# Fitting an antibody to the surface of PleD

How can an antibody cover greasy side chains while satisfying the charged and polar groups between them? That is the problem at this site on the response regulator PleD, where methionine, isoleucine and leucine lie among lysine, arginine and aspartate.

Target sequence: MTTKRILIIDDDDGVRDIIQISLEVAAGWEVITACCGTEGLQLAQSEQPDAILLDVMMPDMDGATTFKRLQANPATQQIPTILLTAKAKMSEKQQFIALGVTGVITKPFEAMDLVDQIRTLLRWTN

Starting antibody Fv: VH: DVQLKQSGPGLVQPSQSLSITCTVSGFTLNNKPTHWVRQSPGKGLEWLGVIDSDDDKIYNAAFISRLTISKDNSKSQVFFKMNSLQANDTGIYYCGRERWQGIMHYWGQGTSVTVSS VL: DIQMTQTTSSLSASLGDRVTISCRASQDVRAFVNWYQQKPDGTVKLLIYYASSLQSGVPSRFSGSGSGTDYSLTISNLEQEDIATYFCQQNMIFPFTFGGGTKLEIK

In silico complex, binder last:
Amino acid sequence: MTTKRILIIDDDDGVRDIIQISLEVAAGWEVITACCGTEGLQLAQSEQPDAILLDVMMPDMDGATTFKRLQANPATQQIPTILLTAKAKMSEKQQFIALGVTGVITKPFEAMDLVDQIRTLLRWTN
Amino acid sequence: DVQLKQSGPGLVQPSQSLSITCTVSGFTLNNKPTHWVRQSPGKGLEWLGVIDSDDDKIYNAAFISRLTISKDNSKSQVFFKMNSLQANDTGIYYCGRERWQGIMHYWGQGTSVTVSS
Amino acid sequence: DIQMTQTTSSLSASLGDRVTISCRASQDVRAFVNWYQQKPDGTVKLLIYYASSLQSGVPSRFSGSGSGTDYSLTISNLEQEDIATYFCQQNMIFPFTFGGGTKLEIK
Repeated sequence: MTTKRILIIDDDDGVRDIIQISLEVAAGWEVITACCGTEGLQLAQSEQPDAILLDVMMPDMDGATTFKRLQANPATQQIPTILLTAKAKMSEKQQFIALGVTGVITKPFEAMDLVDQIRTLLRWTN
Repeated sequence: DVQLKQSGPGLVQPSQSLSITCTVSGFTLNNKPTHWVRQSPGKGLEWLGVIDSDDDKIYNAAFISRLTISKDNSKSQVFFKMNSLQANDTGIYYCGRERWQGIMHYWGQGTSVTVSS
Repeated sequence: DIQMTQTTSSLSASLGDRVTISCRASQDVRAFVNWYQQKPDGTVKLLIYYASSLQSGVPSRFSGSGSGTDYSLTISNLEQEDIATYFCQQNMIFPFTFGGGTKLEIK
């Protein structure tokens, strides 16, 4: 039985560290981190994670652009991607879902709620 | 436990307005979106709209011209107002508190509304 | 708007039976489907969310399945308290839409 491996793409060091600790402690998942969209694209291809958590608001290459590039690359297009967003309008969340992301999780979150939402959206079992 | 208690009139005359207050109680903070749904004999369940914690609102386009949803966080109340009621607006109106992403976890008891001529 | 269709409007079954209620979406809803129970007194409860996740406090004899356009709710070991109308709902695209309901009766 293999442990789930999740790639986190978030430019905020503090947020990225909190998410990593939350997933490792609460779920026992392996976590791979990227500090920007460009690094995220490279690691998604080389590491082939089971899922990607992708921050929306990033400098240079934002989460929407990063997701489109993941979808355009045959090596990464099948990896389910969940967007992380701060308080976005409900219409904006609808637009992300229309792009084909697996789901949208709103910041801030509790660690157990984060794990529960990820399991639900990916249809993973404990 | 979280509860949603609805108040409002049961009998409304044609062309008048319907007002329903949904009061949320329990230990959980009232920081989640509240949805409104009605059930009518002719159309079954219809989603009417939603208000989130930041007062962002989405209305069903079929109702947007006569529907207003608002809230008062200090009283843990959400307000529903629909103008220009007609006979086909007869039904049961529910408020519902979202679990997340549009999933209605807790439902009010329902407000039965009859529009009589 | 996405239409949700429950072709069976009424269903009779015996206590202890296994019952399956179907729901079909007019387009792929990617598991954004929830199931609700409406009791005869009008009270409504969430049973299943995101196609197959069981809401806390709901008996394990309830289960959901499906993908794409086709979803179902299964009740195993039917009990008297399961007399209700069951609705599916898609929550992928506004306006959220409901199936027409399936009324379950115990014979």

All structures and binding outcomes here come from computed models of the complex, not from measurements. Antibody residues carry H: for the heavy chain or L: for the light chain, and target residues have no prefix. Numbering is sequential along each chain. Each set of swaps is made on the working design, the best so far, and compared with it.

## Around Arg123 and Ile97

Is H:Asp54Pro + L:Ser53Asp bad news for binding?

Result: No, predicted binding is about the same, so the starting design stays. In CDR-L2, L:Asp53 forms a salt bridge with Arg123, where serine only grazed Thr120. Proline in CDR-H2 gives up a faint contact with Lys87. Hydrogen bonds from L:Gly66 to Arg123 and H:Gln101 to Val104 disappear, perhaps offsetting the new charge pair.

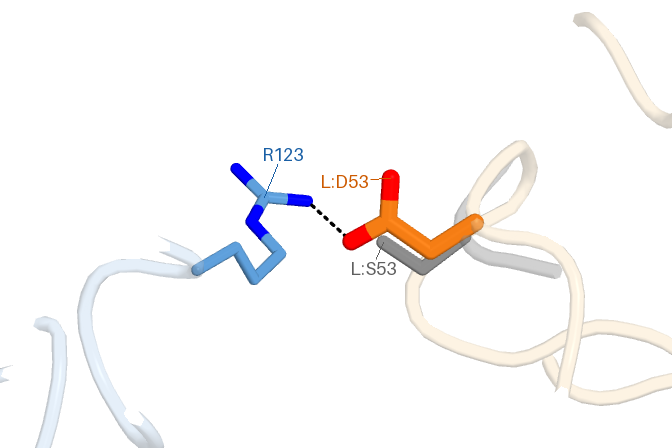
L:Ser53Asp beside Arg123, with the old binder laid onto the new pose, the old side chain gray, the new one orange and the target blue. Only one of the repeated predictions is pictured each time, with dashes for its possible hydrogen bonds; only those that persist from model to model count as bonds in the text.

If we introduce L:Arg30Ile + L:Phe32Asn + L:Met92Tyr, does binding go down?

Result: Yes, predicted binding drops. In CDR-L1, L:Arg30 lay against Ile97 and hydrogen-bonded to its backbone, while L:Phe32 brushed it. Neither replacement keeps a steady contact. L:Tyr92 adds packing on Ile97 from CDR-L3, apparently too little to compensate.

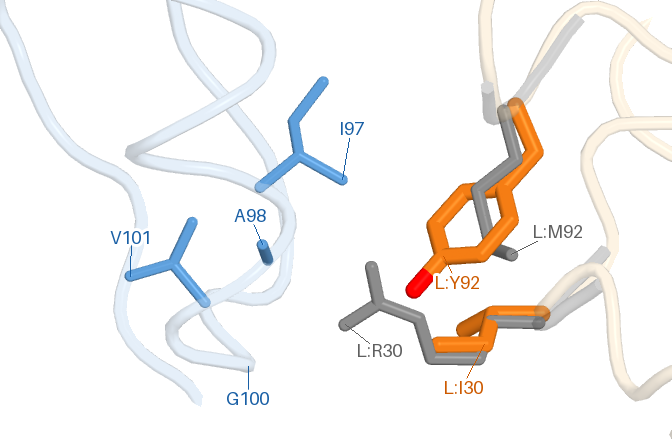
L:Met92Tyr and L:Arg30Ile near Ile97, Ala98, Gly100 and Val101.

Does H:Ile58Val + L:Tyr50Trp + L:Ser53Tyr leave binding increased, decreased or unchanged?

Result: Essentially unchanged in the model. Valine still meets Met90, tryptophan still covers Thr120 and Leu121, and L:Tyr53 adds contacts with Thr120 and Arg123. Backbone hydrogen bonds from L:Gly66 and L:Phe94 are lost, which may cancel the gain.

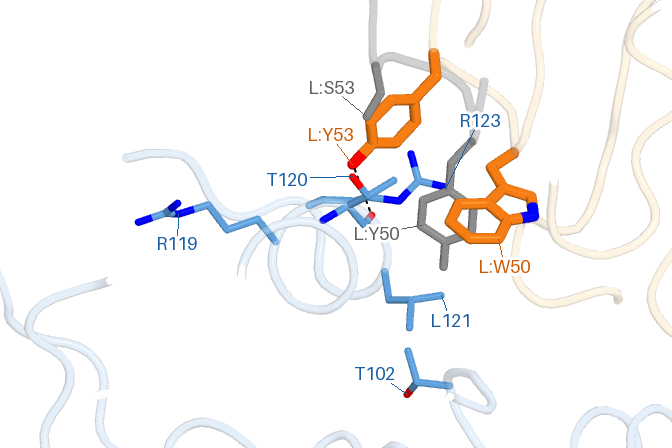
L:Tyr50Trp and L:Ser53Tyr near Thr120, Leu121 and Arg123.

Is H:Ile58Asn + L:Arg30Leu + L:Ser53Tyr bad for binding?

Result: Yes, predicted binding suffers badly. Polar H:Asn58 scarcely reaches Met90, and L:Leu30 keeps the packing on Ile97 without arginine's hydrogen bond. L:Tyr53 again engages Thr120 and Arg123, but the antibody shifts, and H:Val50 and H:Asp52 leave Met90. Uncovering that methionine is a plausible cost.

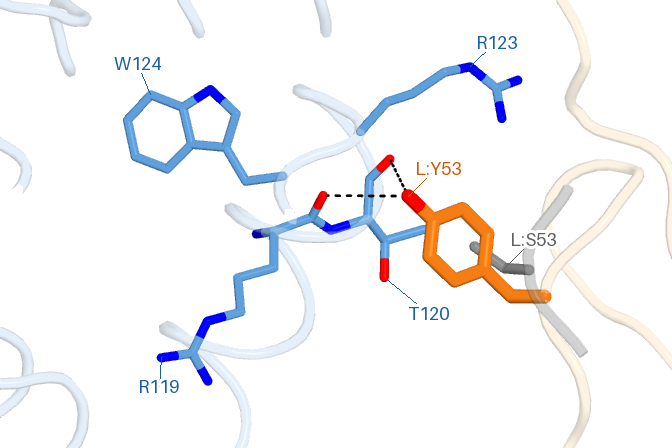
L:Ser53Tyr near Arg119, Thr120, Arg123 and Trp124.

Does binding fall if we make L:Tyr50Phe + L:Phe96Tyr?

Result: No, predicted binding goes up, and this becomes the working design. L:Phe50 keeps its ring against Thr120, Leu121 and Arg123 but loses tyrosine's hydrogen bond to the Leu121 backbone. Neither residue at L:96, in CDR-L3, touches the target steadily. The contacts do not explain the gain.

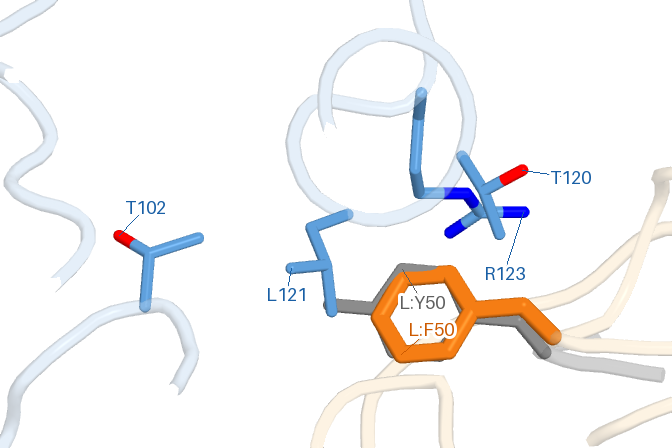
L:Tyr50Phe near Thr102, Thr120, Leu121 and Arg123.

## Around Met90

With H:Asp52Phe + L:Phe94Ser, is binding increased, decreased or unchanged?

Result: Sharply decreased, by prediction. The L:Phe94 ring in CDR-L3 rested on Met90 and Gln94, and small, polar serine holds neither. In CDR-H2, H:Phe52 meets Lys87 instead of Met90, and H:Val50 loses Met90 too. New salt bridges to Asp113 and Asp116 seem unable to replace this packing.

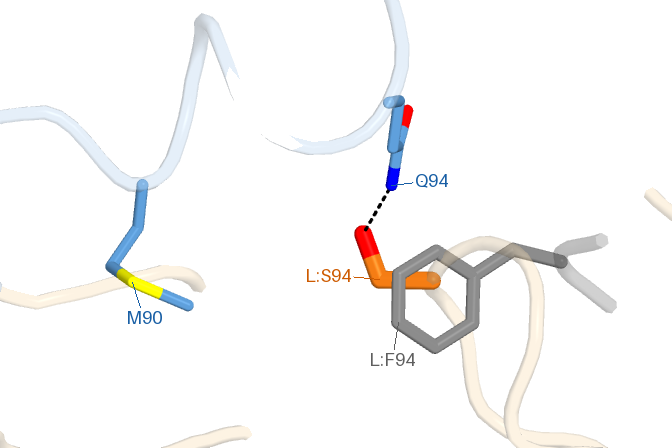
L:Phe94Ser beside Met90 and Gln94.

Does H:Ile58Val + L:Ile93Leu spell trouble for binding?

Result: No, predicted binding rises, and both swaps join the working design. The shorter H:Val58 keeps Met90, while L:Leu93 brushes Ile97 as well as Gln94. A subtly better fit is possible, but neither swap can take the credit alone.

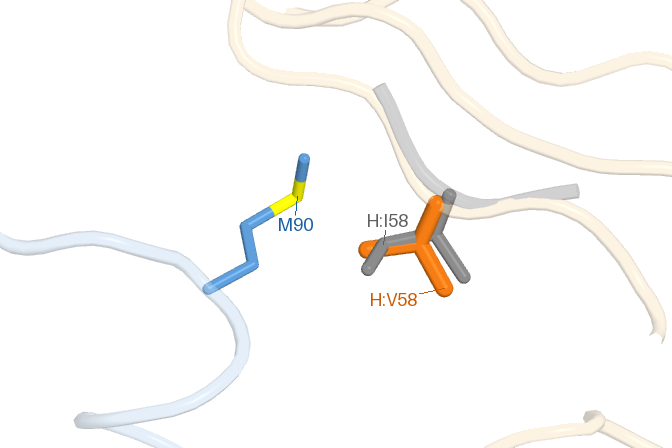
H:Ile58Val beside Met90.

## The Val104 strand and its neighbours

If we introduce H:Asp54Arg + H:Gln101Asn, does binding go down?

Result: No, predicted binding holds steady, and the swaps are not kept. H:Arg54 adds hydrogen bonds to the backbone of Lys87 and Ala88. In CDR-H3, the shorter asparagine loses glutamine's hydrogen bonds to Gln117 and the Val104 backbone. The two effects may balance.

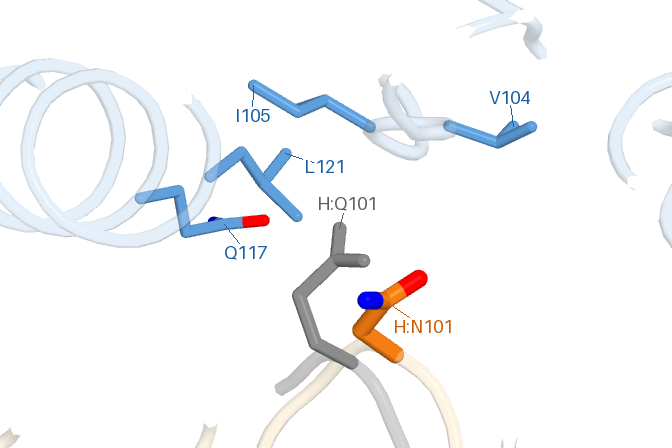
H:Gln101Asn near Val104, Ile105, Gln117 and Leu121.

How would you classify binding after H:Gln101Tyr + L:Ala31Ile + L:Phe50Tyr: increased, decreased or unchanged?

Result: Increased in the model, so all three swaps carry forward. H:Tyr101 trades glutamine's contacts for packing across Lys93, Ile97, Val104 and Thr106, plus a hydrogen bond to Gln94. A ring with a polar tip plausibly suits this mixed surface. L:Ile31 reaches Leu121 as well as Arg123, and the restored L:Tyr50 covers Thr120 and Leu121, with a backbone hydrogen bond to Arg123.

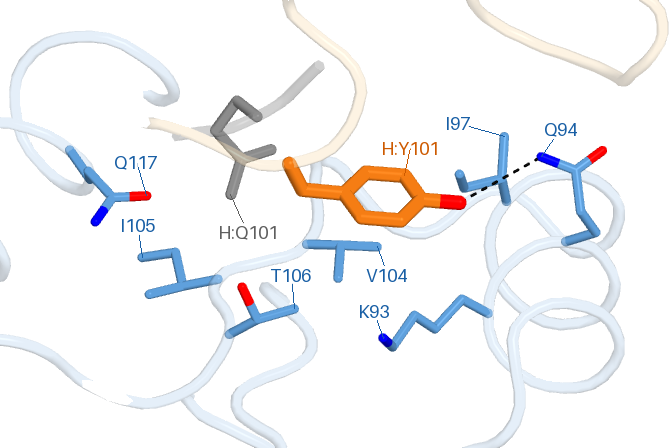
H:Gln101Tyr among Lys93, Gln94, Ile97, Val104 and Thr106.

## The light-chain loops and CDR-H3

Is L:Phe32Leu + L:Tyr50Leu + L:Phe94Ile bad news for binding?

Result: Yes, predicted binding suffers severely. The three rings covered Ile97, Thr120 with Leu121, and Met90 with Gln94. With them replaced, the model cannot place the antibody reliably, so the new contacts are unknown. The replacements are all hydrophobic, suggesting that ring size or shape matters in at least one position.

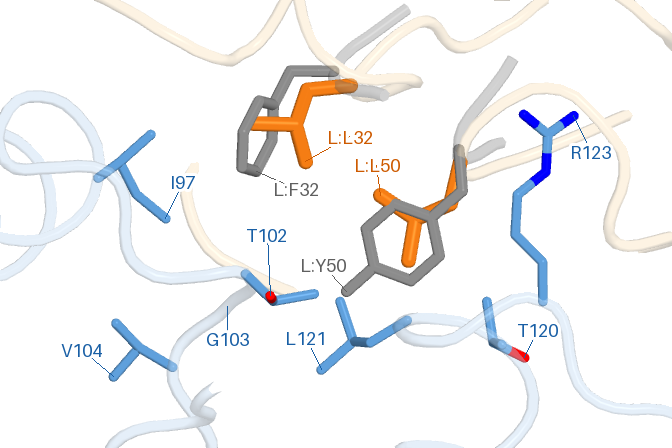
L:Tyr50Leu and L:Phe32Leu with Ile97, Thr120, Leu121 and Arg123.

Does binding go down with L:Leu93Tyr + L:Tyr96Ile?

Result: Yes, it is predicted to drop. Both CDR-L3 positions only skimmed the target. L:Tyr93 still does, while L:Ile96 has no steady contact. Nearby L:Phe94 loses its backbone hydrogen bond to Gln94, so these residues may help shape the loop.

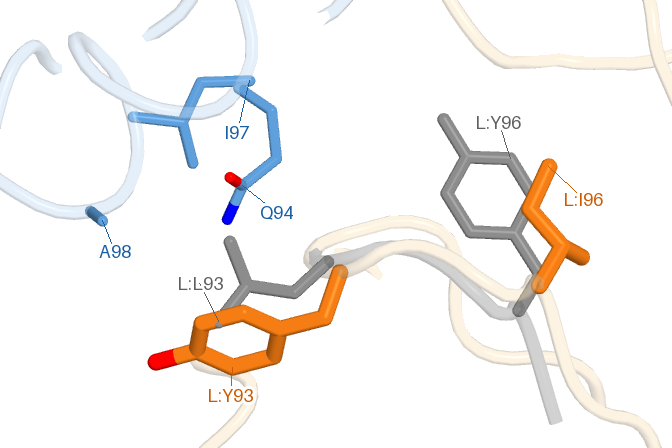
L:Leu93Tyr and L:Tyr96Ile near Gln94, Ile97 and Ala98.

Is binding increased, decreased or unchanged by H:Lys32Asp + H:Lys57Leu + H:Tyr101Ser?

Result: Greatly decreased in the prediction. H:Ser101 merely grazes Val104, giving up tyrosine's broad packing and its bond to Gln94. That is the likeliest cause, although the charge reversal at H:32 in CDR-H1 also removes faint contacts with Thr106 and Pro108. H:57 stays at the fringe of Met90.

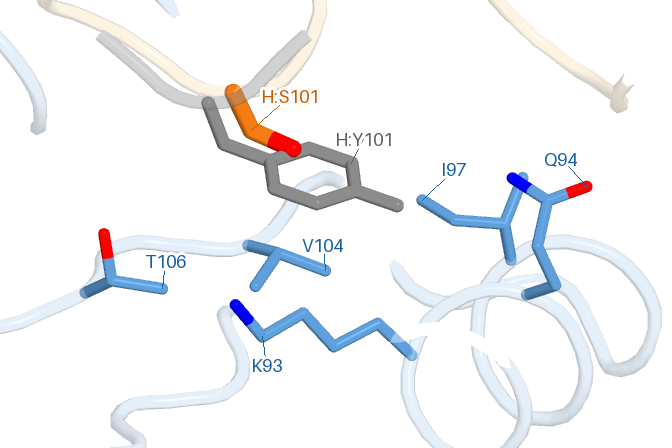
H:Tyr101Ser with Lys93, Gln94, Ile97, Val104 and Thr106.

Does H:Trp100Leu + L:Ser52Trp + L:Phe94Thr hurt binding?

Result: Yes, modelled binding suffers greatly. H:Trp100 spanned Asp113, Asp116, Gln117 and Thr120 and hydrogen-bonded to Asp113. Leucine, smaller and without a side-chain donor, only brushes Gln117. L:Trp52 exchanges serine's hydrogen bond to Arg123 for packing, and L:Thr94 keeps Gln94 but loses Met90. Any of these losses could contribute.

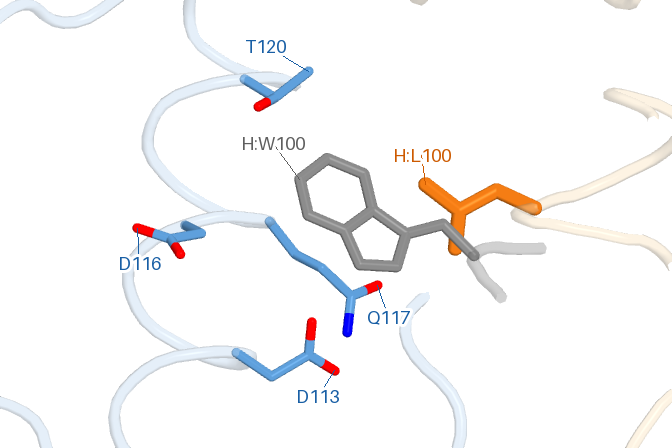
H:Trp100Leu near Asp113, Asp116, Gln117 and Thr120.

If we introduce L:Arg30Gly + L:Tyr50Asp, does binding weaken?

Result: Yes, predicted binding falls steeply. No trustworthy arrangement of the complex emerges, so only the old contacts offer clues. Glycine removes the side chain that bonded to the Ile97 backbone, and aspartate puts a charge where a ring covered Thr120 and Leu121, probably a poor match.

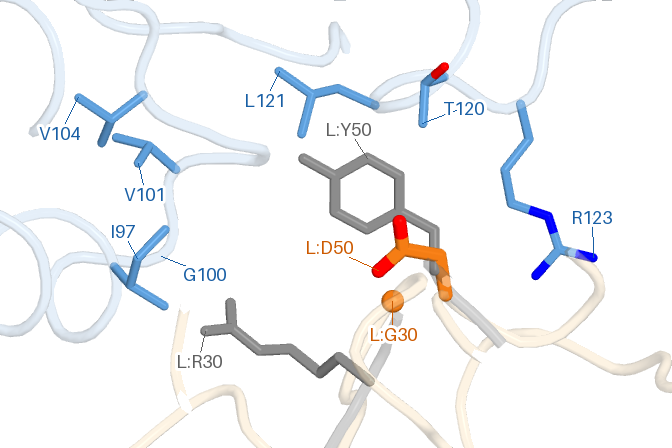
L:Tyr50Asp and L:Arg30Gly with Ile97, Thr120, Leu121 and Arg123.

## Along the helix from Met90 to Ile97

Does L:Leu93Met + L:Phe94Arg leave binding increased, decreased or unchanged?

Result: Strongly decreased, according to the model. The antibody's placement is too uncertain for contacts to be read. Leucine made only glancing contacts, so the likelier problem is charged arginine replacing the ring against hydrophobic Met90.

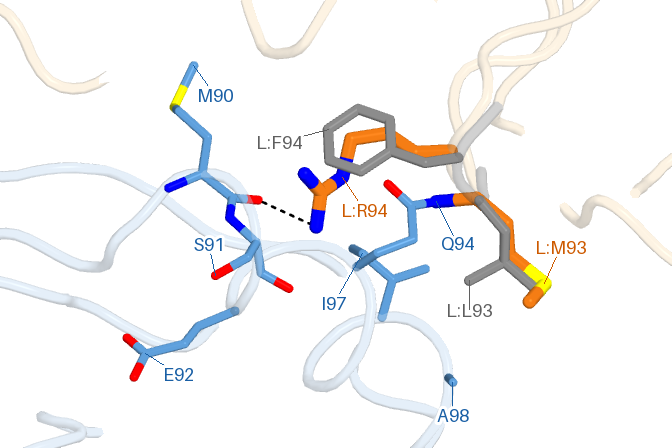
L:Phe94Arg and L:Leu93Met with Met90, Gln94, Ile97 and Ala98.

Is H:Asp52Asn + H:Tyr101Gln + L:Ile31Ala bad for binding?

Result: Yes, predicted binding is much weaker. H:Asn52 still meets Met90, but H:Gln101 only skims Ile97, and L:Ala31 loses Leu121 and hardly reaches Arg123. H:Arg99 and H:Trp100 also let go of Asp113. This supports, without isolating, a role for the larger side chains at H:101 and L:31.

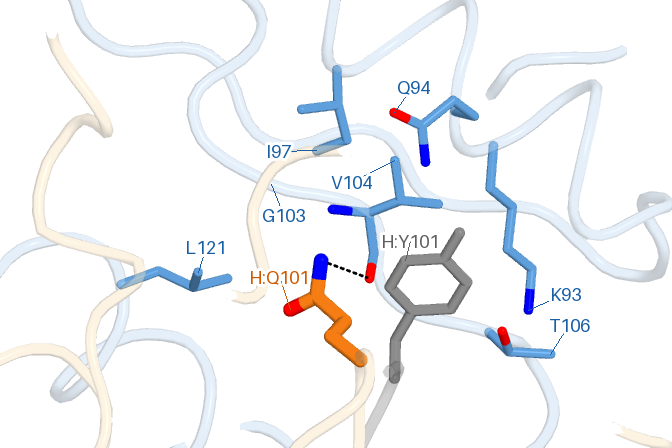
H:Tyr101Gln near Lys93, Gln94, Ile97, Val104 and Thr106.

Does binding go down if we make H:Val50Ile + L:Phe94Tyr?

Result: No, it is predicted to hold steady, and the working design stays. H:Ile50 touches Met90 as valine did. L:Tyr94 preserves the packing on Met90 and Gln94 and the backbone hydrogen bond to Gln94. Both swaps conserve side-chain character, which probably explains the tolerance.

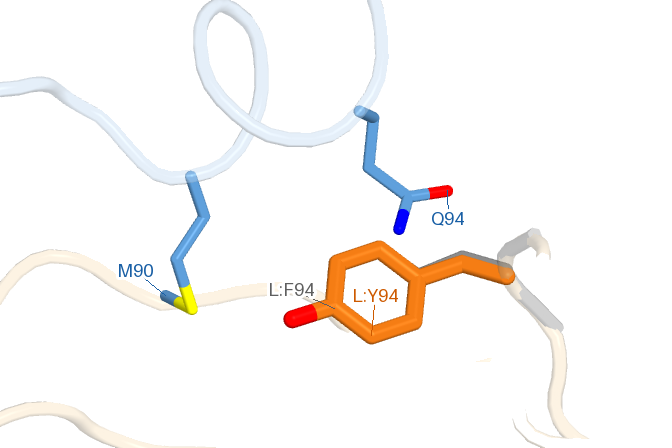
L:Phe94Tyr beside Met90 and Gln94.

## The whole interface

The best design carries H:Ile58Val + H:Gln101Tyr + L:Ala31Ile + L:Ile93Leu + L:Phe96Tyr, with L:50 back at its original tyrosine. It is predicted to bind far better than the start, and its interface is modelled with confidence.

Final sequence: VH: DVQLKQSGPGLVQPSQSLSITCTVSGFTLNNKPTHWVRQSPGKGLEWLGVIDSDDDKVYNAAFISRLTISKDNSKSQVFFKMNSLQANDTGIYYCGRERWYGIMHYWGQGTSVTVSS VL: DIQMTQTTSSLSASLGDRVTISCRASQDVRIFVNWYQQKPDGTVKLLIYYASSLQSGVPSRFSGSGSGTDYSLTISNLEQEDIATYFCQQNMLFPYTFGGGTKLEIK

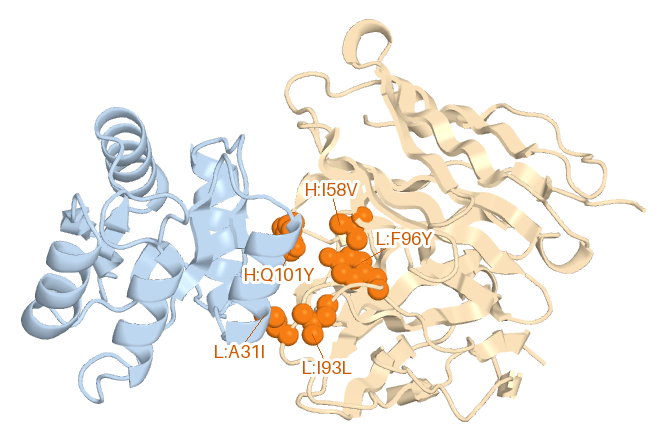
The final complex, with the target pale blue, the antibody pale orange and the side chains that differ from the start as orange spheres.

The predictions favor broad aromatic side chains across this site: tyrosine at H:101 over Ile97 and Val104, tryptophan at H:100 along Asp113 to Thr120, phenylalanine or tyrosine at L:94 against Met90 and Gln94, and a ring at L:50 over Thr120 and Leu121. Because the swaps come in groups, each preference is an inference.

Around those rings, the models favor keeping Met90 enclosed by valine or isoleucine at H:50 and H:58, alongside H:Asp52 and H:Asp56. They also favor L:Ile31 against Leu121, and L:Arg30 and L:Phe32 at Ile97. Polar links complete the interface, including H:Arg99 to Asp113, L:Ser52 to Arg123 and the CDR-L3 backbone to Gln94.

The predictions argue against replacing the rings with small, aliphatic or charged side chains, and against giving up the packing on Met90 for salt bridges elsewhere.